The binder, an antibody Fv, covers a largely helical patch of a carrier domain-containing protein, where the two ends of the target sequence lie beside a stretch from its middle. Charged side chains mix with nonpolar ones across this surface.

Target: MTKQELEAVLAEALRRIAPDVDVAEIDGDGDLRQEFDIDSIDFLNLITALGKRFSLPIPEEDYPRLRSFAAIVDYLGEKVV

Starting design: VH: QVQLQESGPGLVKPSETLSLTCTVSGFDMEFIGWHWVRQAPGKGLEWLGVIYDHGLITYNTPFTSRLTISVDTSKNQFSLKLSSVTAADTAVYYCAREVPNQGPHWGQGTLVTVSS VL: EIVLTQSPDFQSVTPKEKVTITCRASQSLDSYLHWYQQKPDQSPKLLIKHGSKLQSGIPSRFSGSGSGTDFTLTINSLEAEDAATYYCQQIYNSPLTFGQGTKLEIK

Co-folded model of the target and the binder:
């Protein structure tokens, strides 16, 4: 899966949690929880959905790496590609 | 152990359709994507396209009008059809499977010759 | 389309020497690049994934480095079995593309 395809998957998963997200306006380095006002439950649902989508266990010790759109894409690229 | 095996006719006439199947054997693993890649004799590798487990299909630009990729999950089969073939389509055809946390796993390849 | 240019195209090398193969991309790939080894009449074998990650089962004499546009595959102490053609592949964007290949022969 390419980086561009990982970005598309993440954007779709994020839109399901925060339906008003404009994919073109995402700040790649911004904190997702602050940028889209998502709570801890929505964040966990996002990470769980990504783990299920890729058959990838995402351990809680890795969650601090998953704060921004770009950081999540890099994490997925490291683990999936 | 999961293994990939390409199969199909080794000889195809010009203007006809080349059809190949890639069959998975062994324990099934979840996959992210299935790729077709080919290599003309003595040449480099050429990516043809991919189908992902969520249904997205992407073809290499020169093949968008001639190439069809499909999956039959009930038979664990991944298929390629390339229409209107010429001698330039003579190649070894490989399937490759993306596996989570691992790199792609490649089949053994099958030679297809396009000749009268 | 992302063009990958390998250097050299061909190299005759002596066992136990250090070998370096380069791959230059027409645009930044971040680290979305794989290295493959292919021996005659065999399928490609993945050596390095995502720029620098050694694939399971590959000897530690193989290493990958670089990011962005310039990538390097290194064989620290060449063995006779390493005679093969080596390809880089970008997995940054569709269509996926390969370098033209680098053939290594044993002197």
């Amino acid at each position: 899966m390419t980086k561009q395809e990982l970005e598309a998957v993440l954007a779709e998963a994020l839109r399901r949690i925060a339906p008003d997200v404009d994919v073109a306006e995402i700040d790649g380095d911004g904190d997702l929880r602050q940028e889209f006002d998502i709570d801890s439950i929505d964040f966990l649902n996002l990470i769980t959905a990504l783990g299920k989508r890729f058959s990838l266990p995402i351990p809680e010790e890795d969650y601090p790496r998953l704060r921004s759109f770009a950081a999540i894409v890099d994490y997925l690229g490291e683990k999936v590609v | 152990q999961v293994q990939l095996q390409e199969s199909g006719p080794g000889l195809v006439k010009p203007s006809e359709t080349l059809s190949l199947t890639c069959t998975v054997s062994g324990f099934d693993m979840e996959f992210i994507g299935w790729h077709w890649v080919r290599q003309a004799p003595g040449k480099g590798l050429e990516w043809l396209g991919v189908i992902y487990d969520h249904g997205l299909i992407t073809y290499n630009t020169p093949f968008t009008s001639r190439l069809t990729i499909s999956v039959d999950t009930s038979k664990n089969q991944f298929s390629l059809k390339l229409s209107s073939v010429t001698a330039a389509d003579t190649a070894v055809y490989y399937c490759a499977r993306e596996v989570p946390n691992q790199g792609p796993h490649w089949g053994q390849g099958t030679l297809v010759t396009v000749s009268s | 389309e992302i063009v990958l240019t390998q250097s050299p195209d061909f190299q005759s090398v002596t066992p136990k020497e250090k070998v370096t193969i380069t791959c230059r991309a027409s645009q930044s790939l971040d680290s979305y690049l794989h290295w493959y080894q292919q021996k005659p009449d065999q399928s490609p074998k993945l050596l390095i994934k995502h720029g620098s990650k050694l694939q399971s089962g590959i000897p530690s004499r193989f290493s990958g480095s670089g990011s962005g546009t310039d990538f390097t595959l290194t064989i620290n102490s060449l063995e006779a079995e390493d005679a093969a053609t080596y390809y880089c592949q970008q997995i940054y964007n569709s269509p996926l593309t390969f370098g033209q290949g680098t053939k290594l022969e044993i002197k």

Residues are numbered sequentially along each chain, and the binder's are marked heavy or light. Every structure and change in binding here comes from computation, not measurement.

Heavy Asp53 forms a salt bridge with target Arg53, while light Tyr92 rests against target Lys3 and bonds to its backbone. Would swapping heavy aspartate 53 to isoleucine and light tyrosine 92 to tryptophan alter predicted binding?

Yes, it becomes far weaker, and no reliable pose emerges. Losing the charge pair may contribute, but neither swap is tested alone.

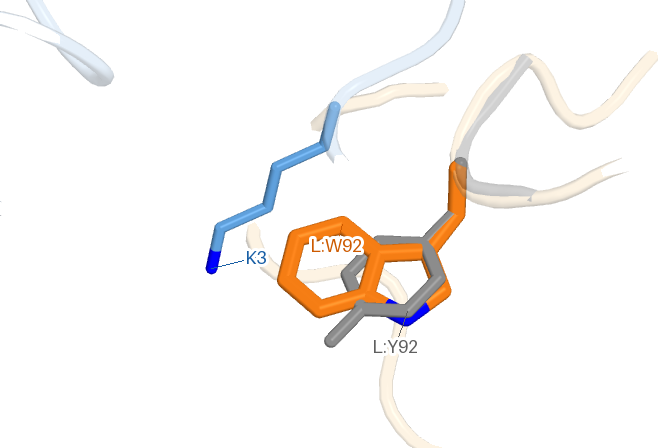
Light tyrosine 92 (gray) to tryptophan (orange) beside target Lys3 (blue), overlaid on the earlier pose. In every panel, a dashed line is a polar contact in that particular model; a bond that most other predictions lack is treated as absent in the text.

Heavy Tyr52 lies against target Met1 and Glu5, hydrogen-bonding to the latter; light Ile91 meets target Val81 and Lys3's backbone. Would heavy tyrosine 52 to asparagine with light isoleucine 91 to threonine tighten or loosen the modelled grip?

Loosen it greatly. No dependable structure shows why, though both swaps shed nonpolar surface.

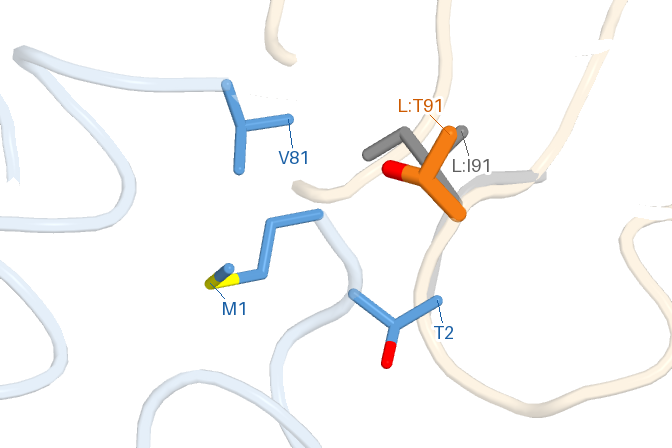
Light isoleucine 91 to threonine near target Met1, Thr2 and Val81, overlaid on the earlier pose.

Heavy Pro100 touches target Phe54 and Ser55, and light Asp30 pairs with target Lys3. What are heavy proline 100 to leucine and light aspartate 30 to tryptophan likely to do to binding?

Diminish it sharply, by prediction, leaving the placement uncertain. Lost loop rigidity and a lost salt bridge are both plausible causes.

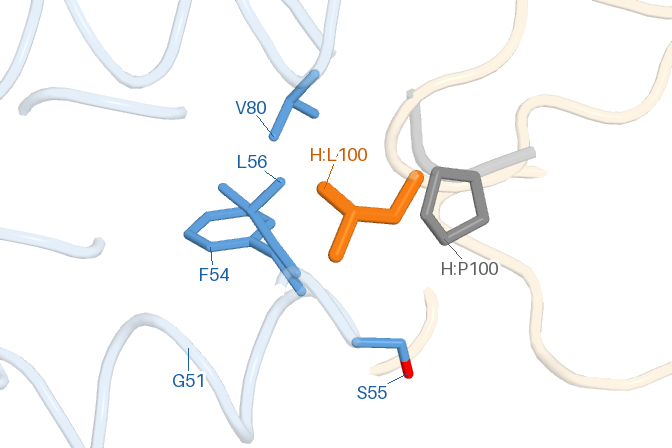
Heavy proline 100 to leucine near target Phe54 and Ser55, overlaid on the earlier pose.

Heavy Asn101 and light Tyr92 make backbone hydrogen bonds with target Lys79 and Lys3, respectively. How does affinity respond to heavy asparagine 101 to tyrosine plus light tyrosine 92 to tryptophan?

Predicted affinity falls steeply, without a trustworthy pose. Both variants carrying this tryptophan fare badly, which makes its bulk a suspect.

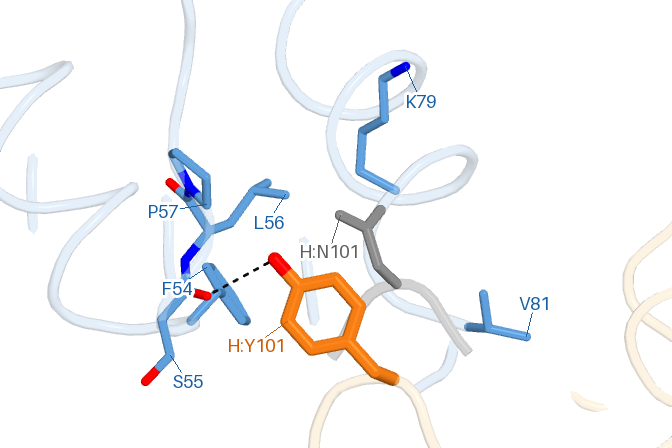
Heavy asparagine 101 to tyrosine near target Leu56, Pro57 and Lys79.

Still in the starting design, heavy Asn101 bonds to target Lys79, and light His34 touches target Val81. Does heavy asparagine 101 to glycine with light histidine 34 to valine weaken or strengthen the computed association?

It strengthens it, making this the best design so far. Heavy Gly101 bonds to the backbones of both target Lys79 and Val80, while light Val34 has no lasting contact. Glycine's flexibility may let the loop settle better, although some packing elsewhere disappears.

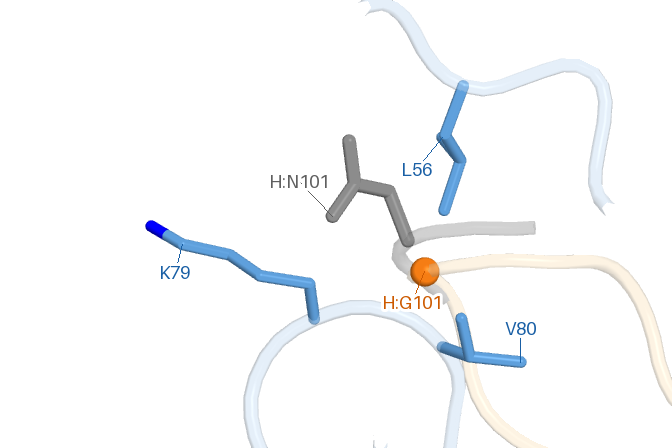
Heavy asparagine 101 to glycine near target Leu56, Lys79 and Val80.

Heavy Gly101 now holds those backbone bonds, and light Ile91 leans on target Val81. A quick check on heavy glycine 101 to leucine with light isoleucine 91 to leucine: gain, loss or wash?

A large predicted loss. Added loop bulk or altered branching beside target Val81 could be responsible, but no credible pose distinguishes them.

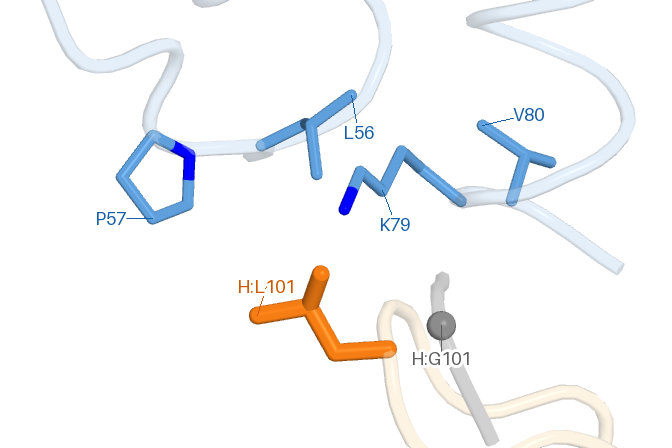
Heavy glycine 101 to leucine near target Leu56, Pro57 and Lys79.

Heavy Glu98, heavy Gly101 and light Tyr92 all bond to target backbone, around Met1, Lys79 and Lys3 respectively. Would heavy glutamate 98 to tyrosine, heavy glycine 101 to glutamine and light tyrosine 92 to serine change binding?

Yes, it is predicted to be much weaker, and the placement is unresolved. Disturbing three anchoring positions together may be too much.

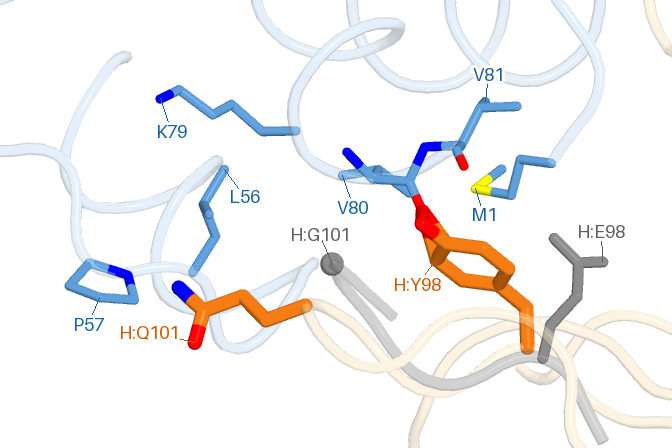
Heavy glycine 101 to glutamine and glutamate 98 to tyrosine near target Met1, Lys79 and Val80.

Heavy Ile32 grazes target Met1 and Phe54, heavy Glu98 bonds to target Met1, and light Ile91 meets target Val81. Would heavy isoleucine 32 to valine, heavy glutamate 98 to arginine and light isoleucine 91 to phenylalanine tighten or loosen the modelled grip?

Loosen it severely. With no firm pose, charge reversal and aromatic crowding remain guesses.

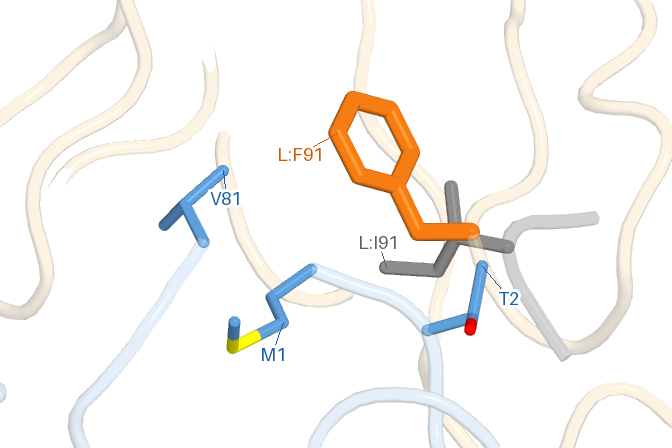
Light isoleucine 91 to phenylalanine near target Met1, Thr2 and Val81.

Heavy Tyr52 covers target Met1 and Glu5, heavy Gly101 bonds to target Lys79 and Val80, and light Tyr32 touches target Lys3 and Gly77. What are heavy tyrosine 52 to glutamine, heavy glycine 101 to leucine and light tyrosine 32 to tryptophan expected to do to binding?

Enhance it, and all three carry forward. Light Trp32 spreads across target Thr2, Lys3, Leu6, Val73 and Gly77. Heavy Leu101 nestles against target Leu56, Pro57 and Lys79, while heavy Gln52 keeps only the bond to target Glu5. Broader packing probably helps, and the leucine, earlier part of a losing pair, is evidently tolerable here.

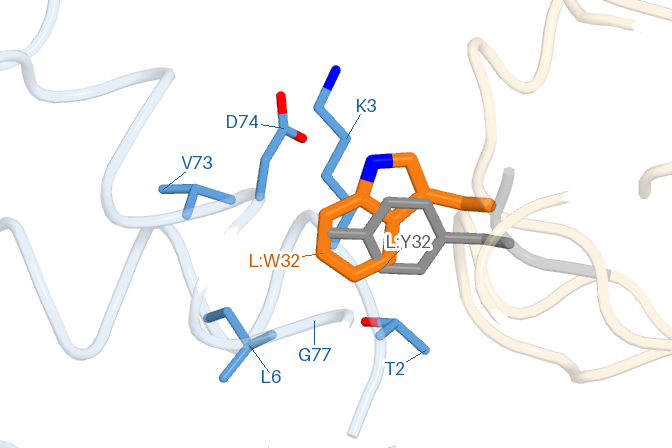
Light tyrosine 32 to tryptophan among target Thr2, Lys3, Leu6, Val73 and Gly77.

Alongside those heavy Leu101 contacts, heavy Ile32 now presses on target Phe54 and Val80. How does affinity respond to heavy isoleucine 32 to valine plus heavy leucine 101 to aspartate?

Predicted affinity holds about steady, and neither swap is kept. Heavy Asp101 gains a salt bridge to target Lys79, perhaps offsetting the packing that heavy Val32 gives up.

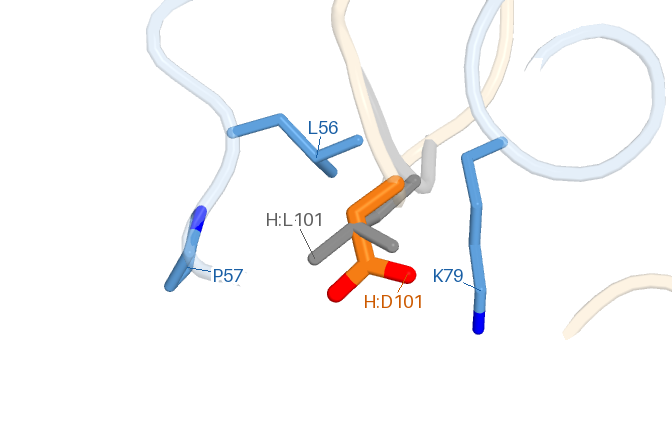
Heavy leucine 101 to aspartate near target Leu56, Pro57 and Lys79.

Heavy Gln52 hydrogen-bonds to target Glu5, and heavy His54 to target Arg53. Does heavy glutamine 52 to tyrosine with heavy histidine 54 to asparagine weaken or strengthen the computed association?

It strengthens it, and both swaps stay. The restored ring lies against target Met1 and Glu5 while preserving the hydrogen bond. That likely outweighs heavy Asn54 merely brushing target Arg53.

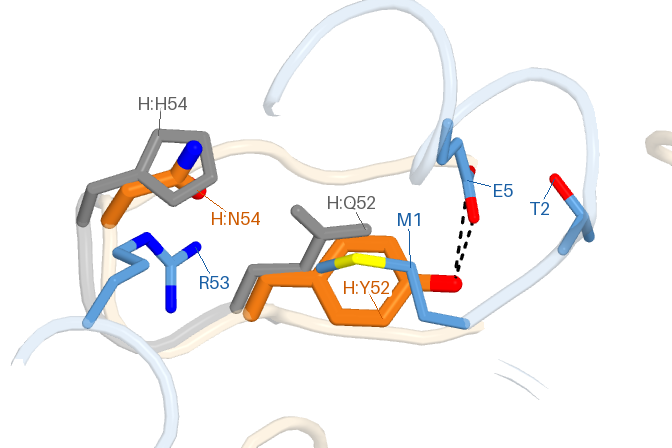
Heavy glutamine 52 to tyrosine and histidine 54 to asparagine near target Met1, Glu5 and Arg53.

Heavy Leu101 sits against target Leu56, Pro57 and Lys79, and light Asn93 against target Gln4. Heavy leucine 101 to glycine with light asparagine 93 to serine: gain, loss or wash?

A predicted gain, and the new best design so far. Light Ser93 still meets target Gln4, while heavy Gly101 only skims the surface. These contacts do not explain the improvement; relief of loop strain might.

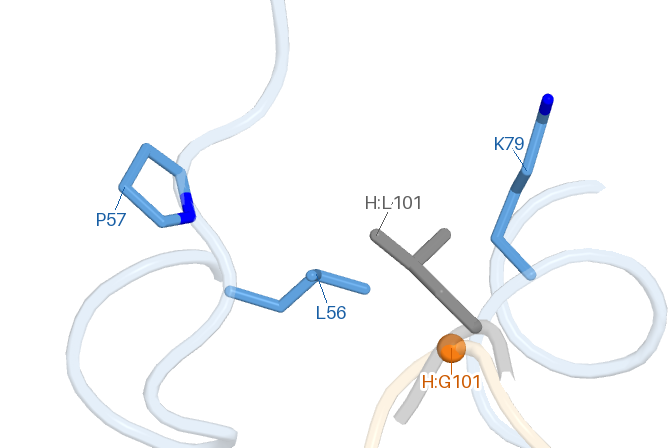
Heavy leucine 101 to glycine near target Leu56, Pro57 and Lys79.

Heavy Asp53 pairs with target Arg53, heavy Glu98 bonds to target Met1, and light Lys53 touches target Glu78. Would heavy aspartate 53 to serine, heavy glutamate 98 to isoleucine and light lysine 53 to threonine alter predicted binding?

Yes, it becomes weaker. Light Thr53 hydrogen-bonds to target Glu78, and heavy Glu30 picks up target Arg53, but these apparently cannot replace the two acids' lost interactions.

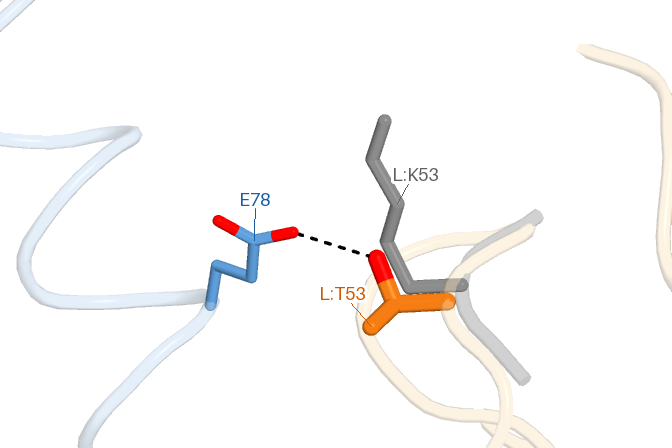
Light lysine 53 to threonine beside target Glu78.

Heavy Glu30 grazes target Ser55, heavy Ile32 rests on target Met1 and Phe54, and heavy Gly101 skims target Lys79. Would heavy glutamate 30 to aspartate, isoleucine 32 to valine and glycine 101 to asparagine tighten or loosen the modelled grip?

Loosen it. Yet heavy Asp30 bonds to target Ser55, heavy Val32 adds target Val80, and heavy Asn101 bonds to target Lys79's backbone. The contacts leave the decline unexplained.

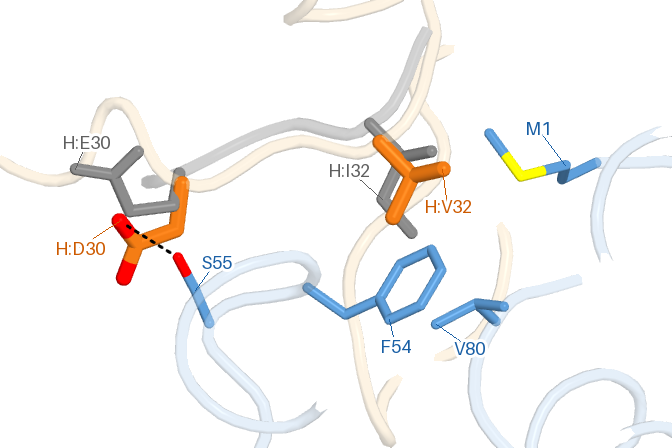
Heavy isoleucine 32 to valine and glutamate 30 to aspartate near target Met1, Phe54 and Ser55.

Heavy Asp53 pairs with target Arg53, light Gly51 has no regular partner, and light Ile91 bonds to target Lys3's backbone. What are heavy aspartate 53 to serine, light glycine 51 to alanine and light isoleucine 91 to threonine expected to do to binding?

Diminish it. Light Thr91 keeps the backbone bond and light Ala51 remains unengaged, so the missing salt bridge is the likeliest cause.

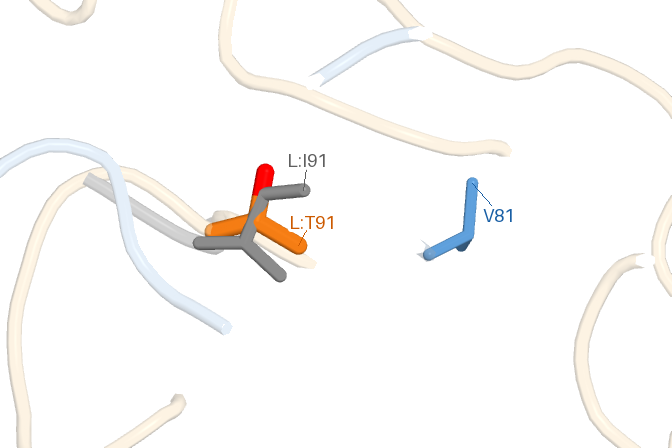
Light isoleucine 91 to threonine beside target Val81.

Heavy Tyr52 covers target Met1 and Glu5, while light Ile91 holds target Lys3's backbone. How does affinity respond to heavy tyrosine 52 to serine plus light isoleucine 91 to glutamine?

Predicted affinity falls. Light Gln91 preserves its backbone bond, but heavy Ser52 loses contact, probably being too short to reach.

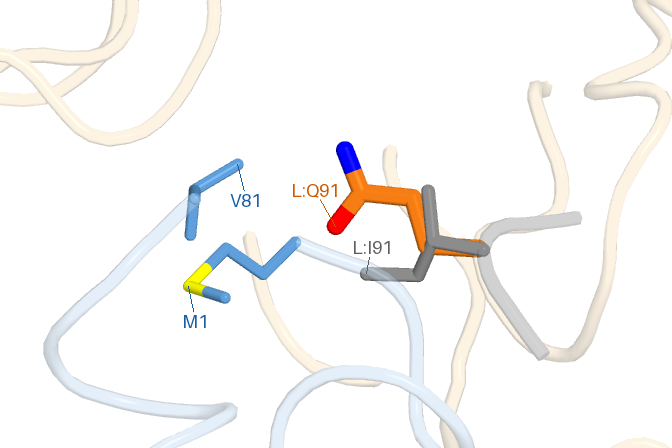
Light isoleucine 91 to glutamine near target Met1 and Val81.

Heavy Asp53 pairs with target Arg53, and heavy Val99 lightly brushes target Val80. Does heavy aspartate 53 to threonine with heavy valine 99 to aspartate weaken or strengthen the computed association?

It weakens it greatly. The salt bridge disappears, and heavy Asp99 only grazes target Lys79 and Val81. A poorly paired charge may compound the loss.

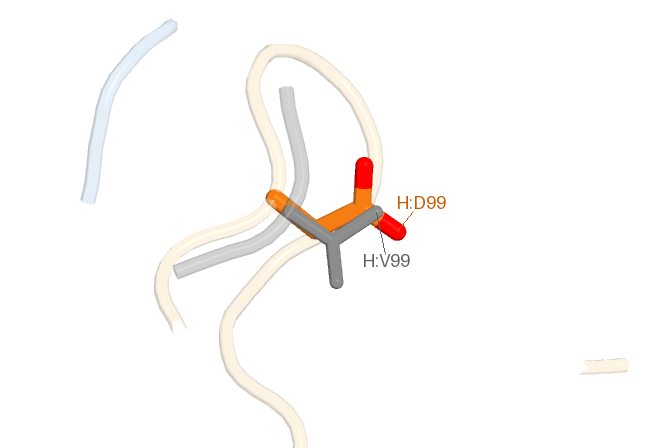
Heavy valine 99 to aspartate, with no target residue near enough to draw.

The best design overall is the variant that introduces light Ser93, and it is predicted to bind far better than the start. It carries heavy histidine 54 to asparagine and asparagine 101 to glycine, plus light tyrosine 32 to tryptophan, histidine 34 to valine and asparagine 93 to serine.

Final design: VH: QVQLQESGPGLVKPSETLSLTCTVSGFDMEFIGWHWVRQAPGKGLEWLGVIYDNGLITYNTPFTSRLTISVDTSKNQFSLKLSSVTAADTAVYYCAREVPGQGPHWGQGTLVTVSS VL: EIVLTQSPDFQSVTPKEKVTITCRASQSLDSWLVWYQQKPDQSPKLLIKHGSKLQSGIPSRFSGSGSGTDFTLTINSLEAEDAATYYCQQIYSSPLTFGQGTKLEIK

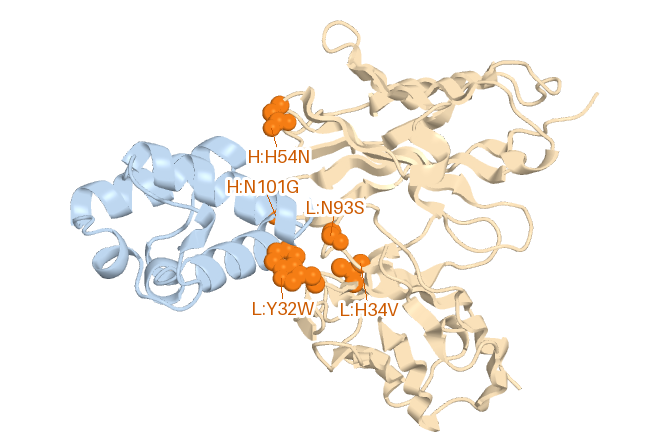
The final complex, with the target pale blue, the binder pale orange and side chains differing from the start as orange spheres.

Against this target, the predictions favor large aromatics that both pack and hydrogen-bond. Tryptophan at light 32 spans the target's terminal helices and bonds to its Asp74, while tyrosine at heavy 52 covers target Met1 and Glu5. They also favor acids at heavy 53, light 30 and heavy 98, facing target Arg53, Lys3 and the Met1 backbone, respectively.

In the loops, the preferred combination is heavy Pro100 against target Phe54, a flexible glycine at heavy 101 (though leucine and aspartate can be accommodated), and light Ile91, Tyr92 and Ser93 along target Lys3 and Gln4. Light Lys49, His50 and Lys53 gather around target Glu78.

The predictions discourage removing those acids, shrinking heavy 52 to serine or asparagine, replacing light 91 or 92, and putting aspartate at heavy 99. Since the swaps always come in groups, each preference is an inference, and extra contacts alone do not guarantee better predicted binding.